Designing a nanobody against HapK

The nanobody covered a mostly helical surface of HapK, a REDY-like protein from Mycobacteriaceae. Nonpolar side chains lay there among acidic and basic ones, with loops bordering the patch. All structures and outcomes here were computed, so even plausible effects on binding remain predictions.

Target sequence: MPISAVNTFRLRSGVTAEQFERFSADLDRPTCLAFDVVLGFEVYLVDGADGASEATGDVTGASADVVEIMTVSSWPEWERVRDSSPELKPVVQRFDELVEPGSVATLLTRKTTLPQEI

Starting nanobody: QVQLQESGGGSVQAGGSLRLSCVASGSISDIRLVDWYRQAPGKQRELVAGIISSGSTMYGDFVKGRFTISRDNAKNTVYLQMDSLKPEDTAVYYCAAALWGEPITDDLYWGHGTQVTVSS

Predicted complex (target, then binder):
Amino acid sequence: MPISAVNTFRLRSGVTAEQFERFSADLDRPTCLAFDVVLGFEVYLVDGADGASEATGDVTGASADVVEIMTVSSWPEWERVRDSSPELKPVVQRFDELVEPGSVATLLTRKTTLPQEI
Amino acid sequence: QVQLQESGGGSVQAGGSLRLSCVASGSISDIRLVDWYRQAPGKQRELVAGIISSGSTMYGDFVKGRFTISRDNAKNTVYLQMDSLKPEDTAVYYCAAALWGEPITDDLYWGHGTQVTVSS
Repeated sequence: MPISAVNTFRLRSGVTAEQFERFSADLDRPTCLAFDVVLGFEVYLVDGADGASEATGDVTGASADVVEIMTVSSWPEWERVRDSSPELKPVVQRFDELVEPGSVATLLTRKTTLPQEI
Repeated sequence: QVQLQESGGGSVQAGGSLRLSCVASGSISDIRLVDWYRQAPGKQRELVAGIISSGSTMYGDFVKGRFTISRDNAKNTVYLQMDSLKPEDTAVYYCAAALWGEPITDDLYWGHGTQVTVSS
């Protein structure tokens, strides 16, 4: 059953959205999408939230700068591949340069599939 | 599995210096990053500095220019050199580590903390 991991996180001080977007486009997404278990990988920059204050675009104490959605065919298989693949080490090292550790949160989700009744 | 032990805290006058140490043991070859955090009474814990496996360093906005993080791989130790200390720097300082082969979520391994007190 496919699982969509929804990751949210903040960028480190001094890191721009453009720097992260280049990492996403040039390294993270291409490397991850090359694995058969990865069905999709979409990345969104947070521009603010509905009701955010005019001062900073802050979202009622929320501090996410990026939302990622990675869809995999099997979460256990993705965990095994992620943890054993040497080509992902440079990706994680660059991620660590750009992202504030301790800010990463992950929700594991499944798509709703209610059939239409006949 | 990694264990972290902080040391080097104490009391100093404003404008003084301290060097904190974080000694790692256990699965130290798997360390991906080491960060220093601090927490003052009644405040949320905040990032002070970090060093990742490539050797790149990062600092919180409030720290720029006053503190320096470094690593001695032969001793499995990460240092935080704190100069030009201010009373606002008074807090318990914690080191924390993340390991390769684990989720990049916020499950860090934490030390027990060392108290830093800066008097005016």

Residues are numbered sequentially along each chain, not by an antibody scheme. Every substitution was in the nanobody, and each design was built on and compared with the running best, initially the starting sequence.

M58Q, in CDR2, was predicted to bind far worse. Methionine had packed against target R12, whereas the variant had no reliable pose. An arginine's long stem offers nonpolar surface, which a polar amide may have covered less well.

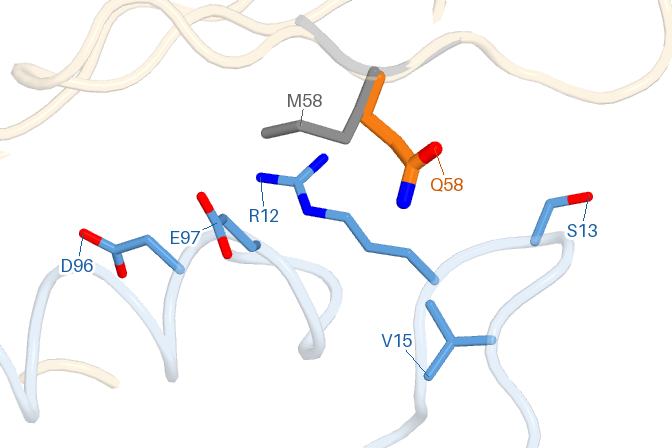
M58Q overlaid on the earlier pose near target R12 and E97, with the old side chain gray, the new one orange and target residues blue. The close-ups each come from a single predicted structure, whose polar contacts are dashed; the discussion ignores those that don't recur across predictions.

With S53H, also in CDR2, predicted affinity decreased sharply. Serine had hydrogen-bonded to target Q93, and the histidine variant could not be placed with confidence. The ring may have been too bulky for a site occupied by a small hydroxyl.

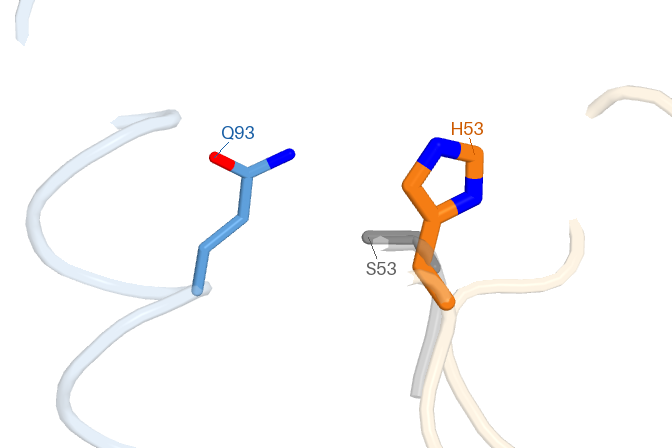
S53H beside target Q93.

W100Q, in CDR3, came out far behind in the prediction. Tryptophan had lain against target K89, V92 and Q93. No dependable pose remained, plausibly because glutamine could not replace that broad aromatic face.

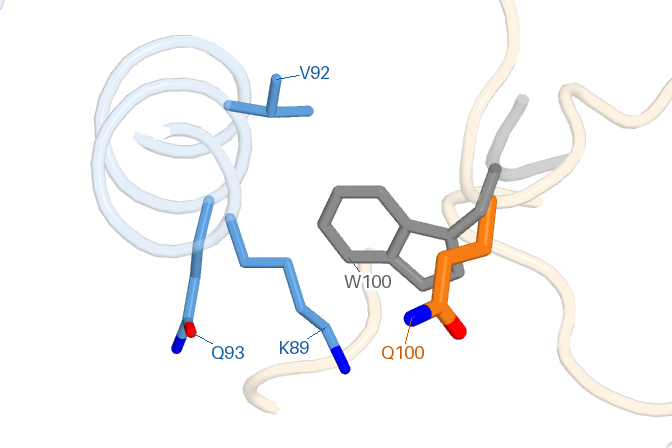
W100Q with target K89, V92 and Q93.

L33F/S53G/D106N was predicted to weaken binding greatly. In CDR1, L33 had packed on target D96 and P101, while CDR3's D106 had no stable contact. Glycine also removed the hydroxyl that bonded to target Q93. The resulting pose was uncertain, and no single substitution could be blamed.

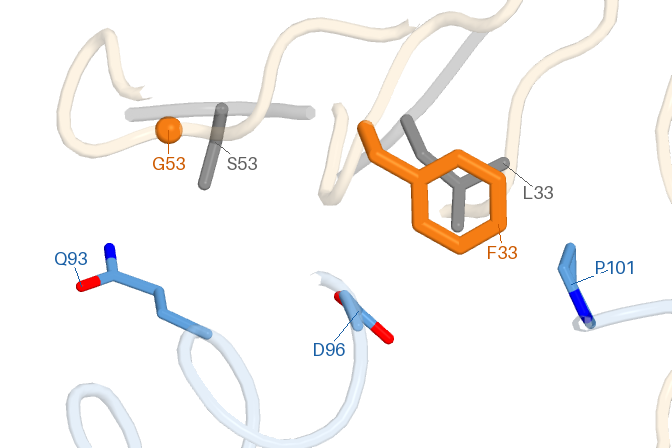
L33F/S53G with target Q93, D96 and P101.

G101Y, in CDR3, was far inferior by the score. Glycine had only grazed target D83, so lost contacts hardly explained the absence of a credible pose. Tyrosine may have crowded the interface or altered the loop.

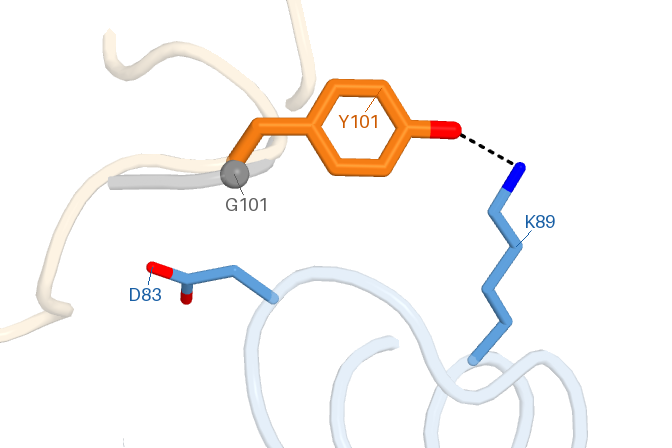
G101Y near target D83 and K89.

Predicted affinity increased with G101K/E102R/I104F, all in CDR3. Isoleucine had packed on target F95 alone, but phenylalanine reached R82, V91 and V92 as well. Lysine still only brushed target D83, and arginine put a positive charge near target R82 where glutamate had made no lasting contact. Binder P103 and D106 gained packing on target V92 and V104, respectively. Fuller nonpolar coverage was a likely explanation, though no substitution was tested alone. All three were carried forward.

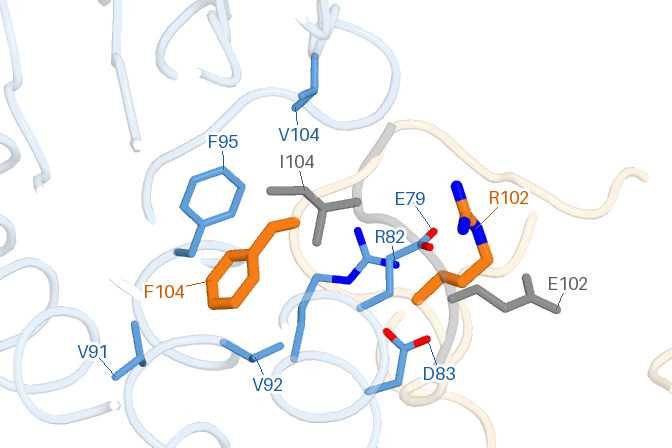
I104F and E102R amid target E79, R82, V91, V92 and F95.

S53A/M58Y/K101G was predicted to bind much worse and gave no trustworthy pose. It removed the serine hydroxyl, replaced the flexible methionine on target R12 with a rigid ring, and restored a glycine seen earlier. The CDR2 changes seemed likelier causes, since K101 had made so little contact.

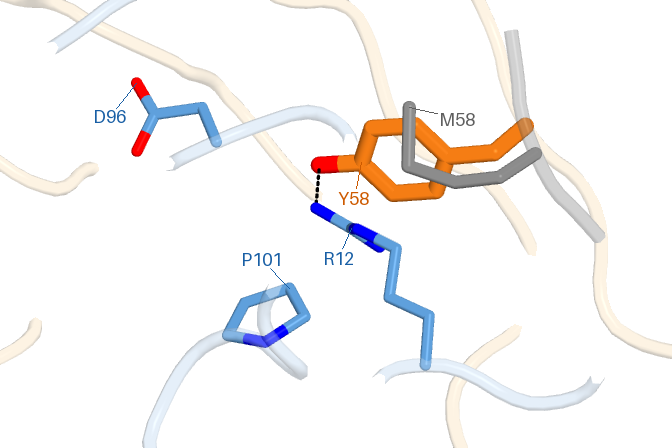
M58Y with target R12, D96 and P101.

D35E/R102D left predicted affinity about the same. In CDR1, the longer glutamate formed a salt bridge with target R12 and packed on P101, both of which aspartate had scarcely reached. D102 removed the like-charge pairing with target R82 but found no steady partner, and framework D61 lost its hydrogen bond to target S13. Gains and losses may have canceled, and the running best stood.

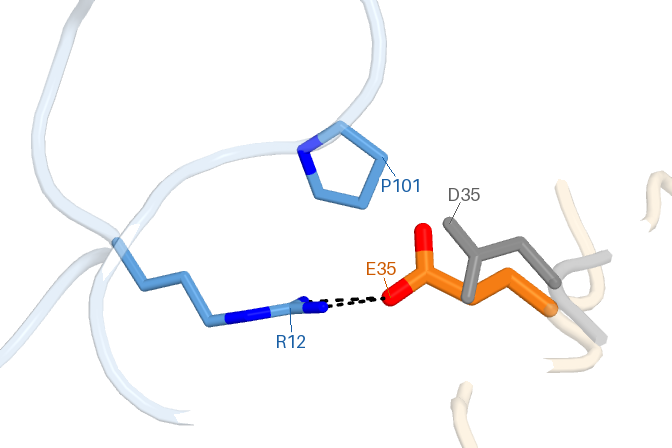
D35E beside target R12 and P101.

P103E, in CDR3, decreased predicted affinity steeply. Proline had nestled against target R82, D83 and V92, while the variant found no convincing pose. Proline's ring both supplies nonpolar surface and restrains the backbone, and losing either could have mattered.

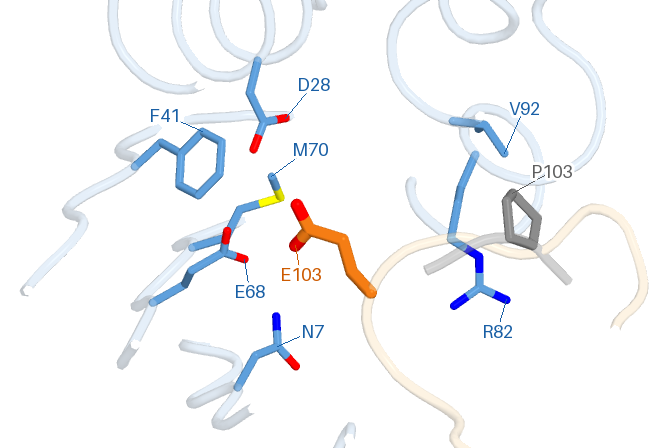
P103E overlaid on the earlier pose, with target residues including R82 and V92.

I52V/S56H, in CDR2, came out ahead in the prediction and became the running best. Valine kept isoleucine's packing on target D96 and E97. Histidine packed on E97 but lacked serine's hydrogen bond to it, and binder R32 regained packing on target V92. These contacts did not clearly explain the gain.

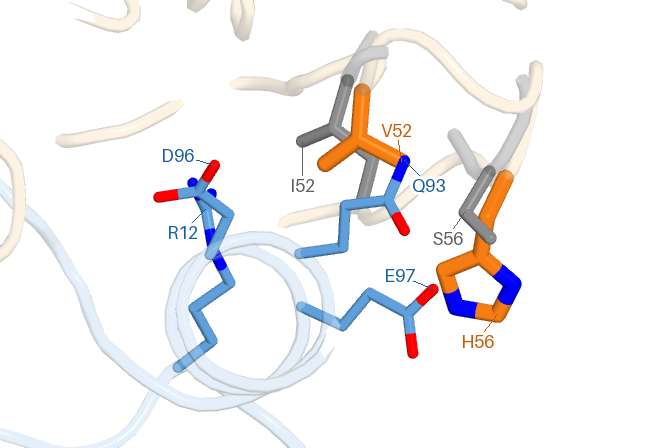
I52V/S56H with target R12, Q93, D96 and E97.

M58Y/P103K/T105Y was predicted to weaken binding severely, leaving the pose unresolved. M58 had by then packed on target R12 and E97, whereas CDR3's T105 only skimmed target R82, P101 and V104. Losing both the methionine and the well-packed proline may have been costly, but the effects could not be separated.

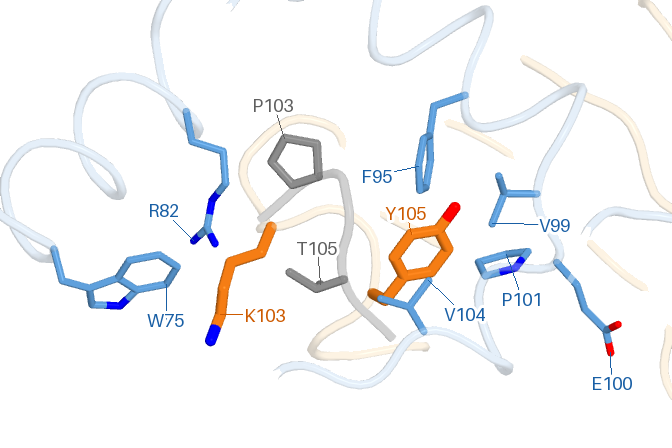
P103K/T105Y overlaid on the earlier pose, with target residues including R82, F95, P101 and V104.

D106N was predicted to bind better and was kept. Asparagine retained aspartate's packing on target G102 and V104 and added a hydrogen bond to the V104 backbone. An amide can donate a hydrogen bond where a charged carboxylate cannot, which may explain the gain. The same substitution had appeared in the unfavorable L33F/S53G/D106N, showing how a combination can conceal a useful change.

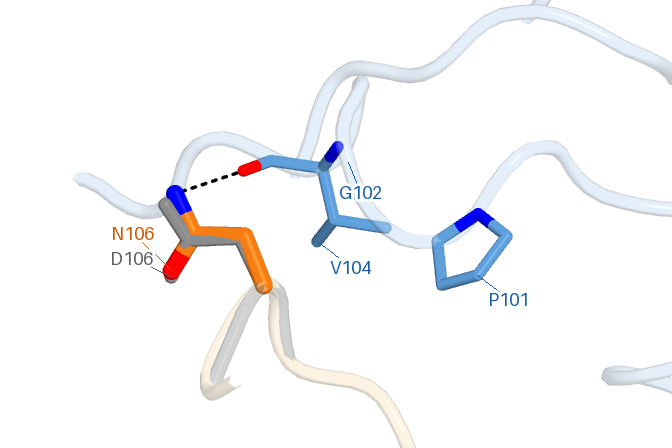
D106N beside target P101, G102 and V104.

D35Y/L108N fell far behind in the prediction. D35 now held a salt bridge with target R12, which tyrosine exchanged for packing on P101. In CDR3, N108 lost leucine's faint contact with target P101 and G102, and binder V52 left target E97. Binder Y37 and N106 gained hydrogen bonds to the target backbone, and L47 packed on target P101. These gains apparently could not offset the losses, of which the salt bridge seemed the most serious.

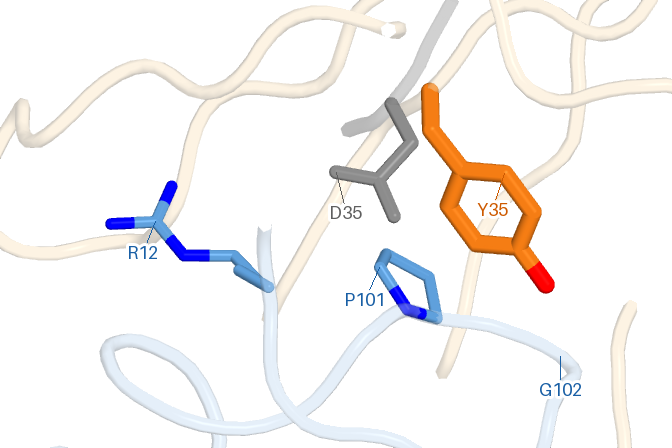
D35Y with target R12, P101 and G102.

R102Q/P103R/N106F was greatly inferior by the score and lacked a reliable pose. Despite lying near target R82, R102 had by then formed a salt bridge with target E79 and a backbone hydrogen bond to D83. This design gave up that charge, the proline ring and the asparagine amide together, and any of these losses could have contributed.

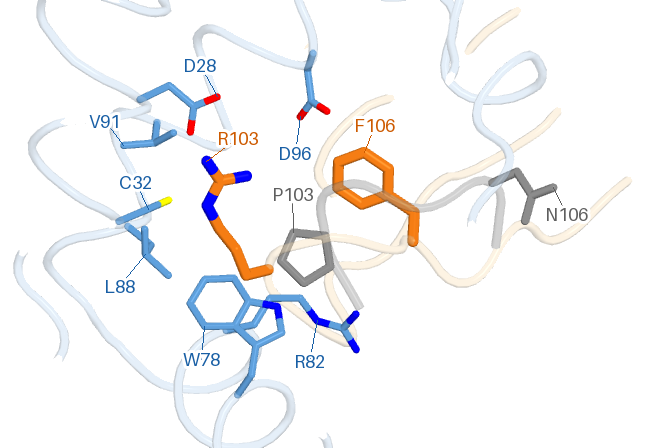
P103R/N106F overlaid on the earlier pose, with target residues including W78, R82, V91 and D96.

Predicted affinity decreased greatly with D35T/F104L/L108N, and no confident placement emerged. Threonine could not form a salt bridge with target R12, and leucine offered less surface than phenylalanine to target R82, V91, V92 and F95. Either loss seemed a likelier cause than changing the peripheral L108, though none was isolated.

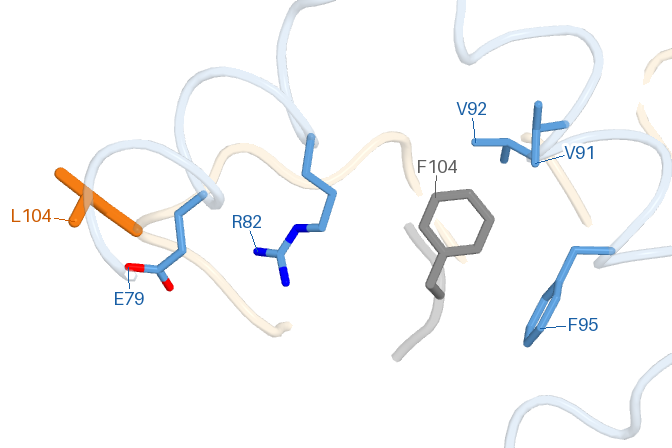
F104L overlaid on the earlier pose with target E79, R82, V91, V92 and F95.

H56S/P103K was predicted to bind far worse. Serine recovered its hydrogen bond to target E97. Lysine hydrogen-bonded with target R82 and D83 and still packed on R82 and V92, but packing on D83 disappeared, as did binder R102's backbone bond to it. Added hydrogen bonds thus did not ensure a better prediction. Losing proline may have disturbed CDR3, although the reversal at position 56 could also have contributed.

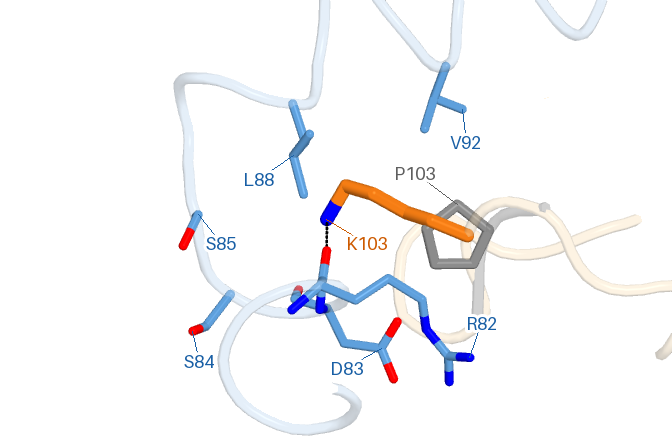
P103K with target R82, D83, L88 and V92.

The best design overall carried I52V/S56H/G101K/E102R/I104F/D106N. It came out far ahead of the start in the prediction, with moderate confidence in its modelled interface.

Final nanobody: QVQLQESGGGSVQAGGSLRLSCVASGSISDIRLVDWYRQAPGKQRELVAGIVSSGHTMYGDFVKGRFTISRDNAKNTVYLQMDSLKPEDTAVYYCAAALWKRPFTNDLYWGHGTQVTVSS

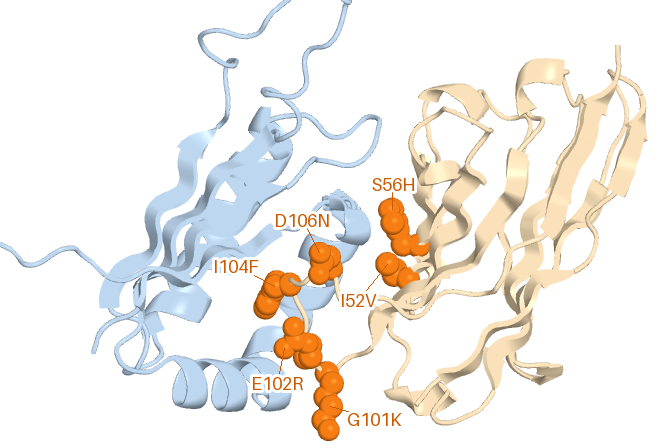
The whole final complex, with the target pale blue, the binder pale orange and side chains that differ from the start as orange spheres.

On this surface, the predictions favored nonpolar packing by CDR3: tryptophan at binder position 100 against target V92 and Q93, proline at 103 against R82, D83 and V92, and phenylalanine at 104 reaching V91 and F95. They also favored methionine at 58 on target R12, serine at 53, and asparagine at 106 bonding to the target backbone. Each of these except the phenylalanine had support from a single substitution.

Charged and polar contacts completed the modelled interface. Binder R32 paired with target D96, D35 with R12, and D61 with S13, while V52 and H56 rested on E97. Glutamate at 35 and aspartate at 102 were tolerated together, so arginine at 102 did not appear essential. The predictions argued against polar amides at 58 or 100, a ring at 53 or tyrosine at 101, and they disfavored every design that removed the acid at 35 or the proline at 103.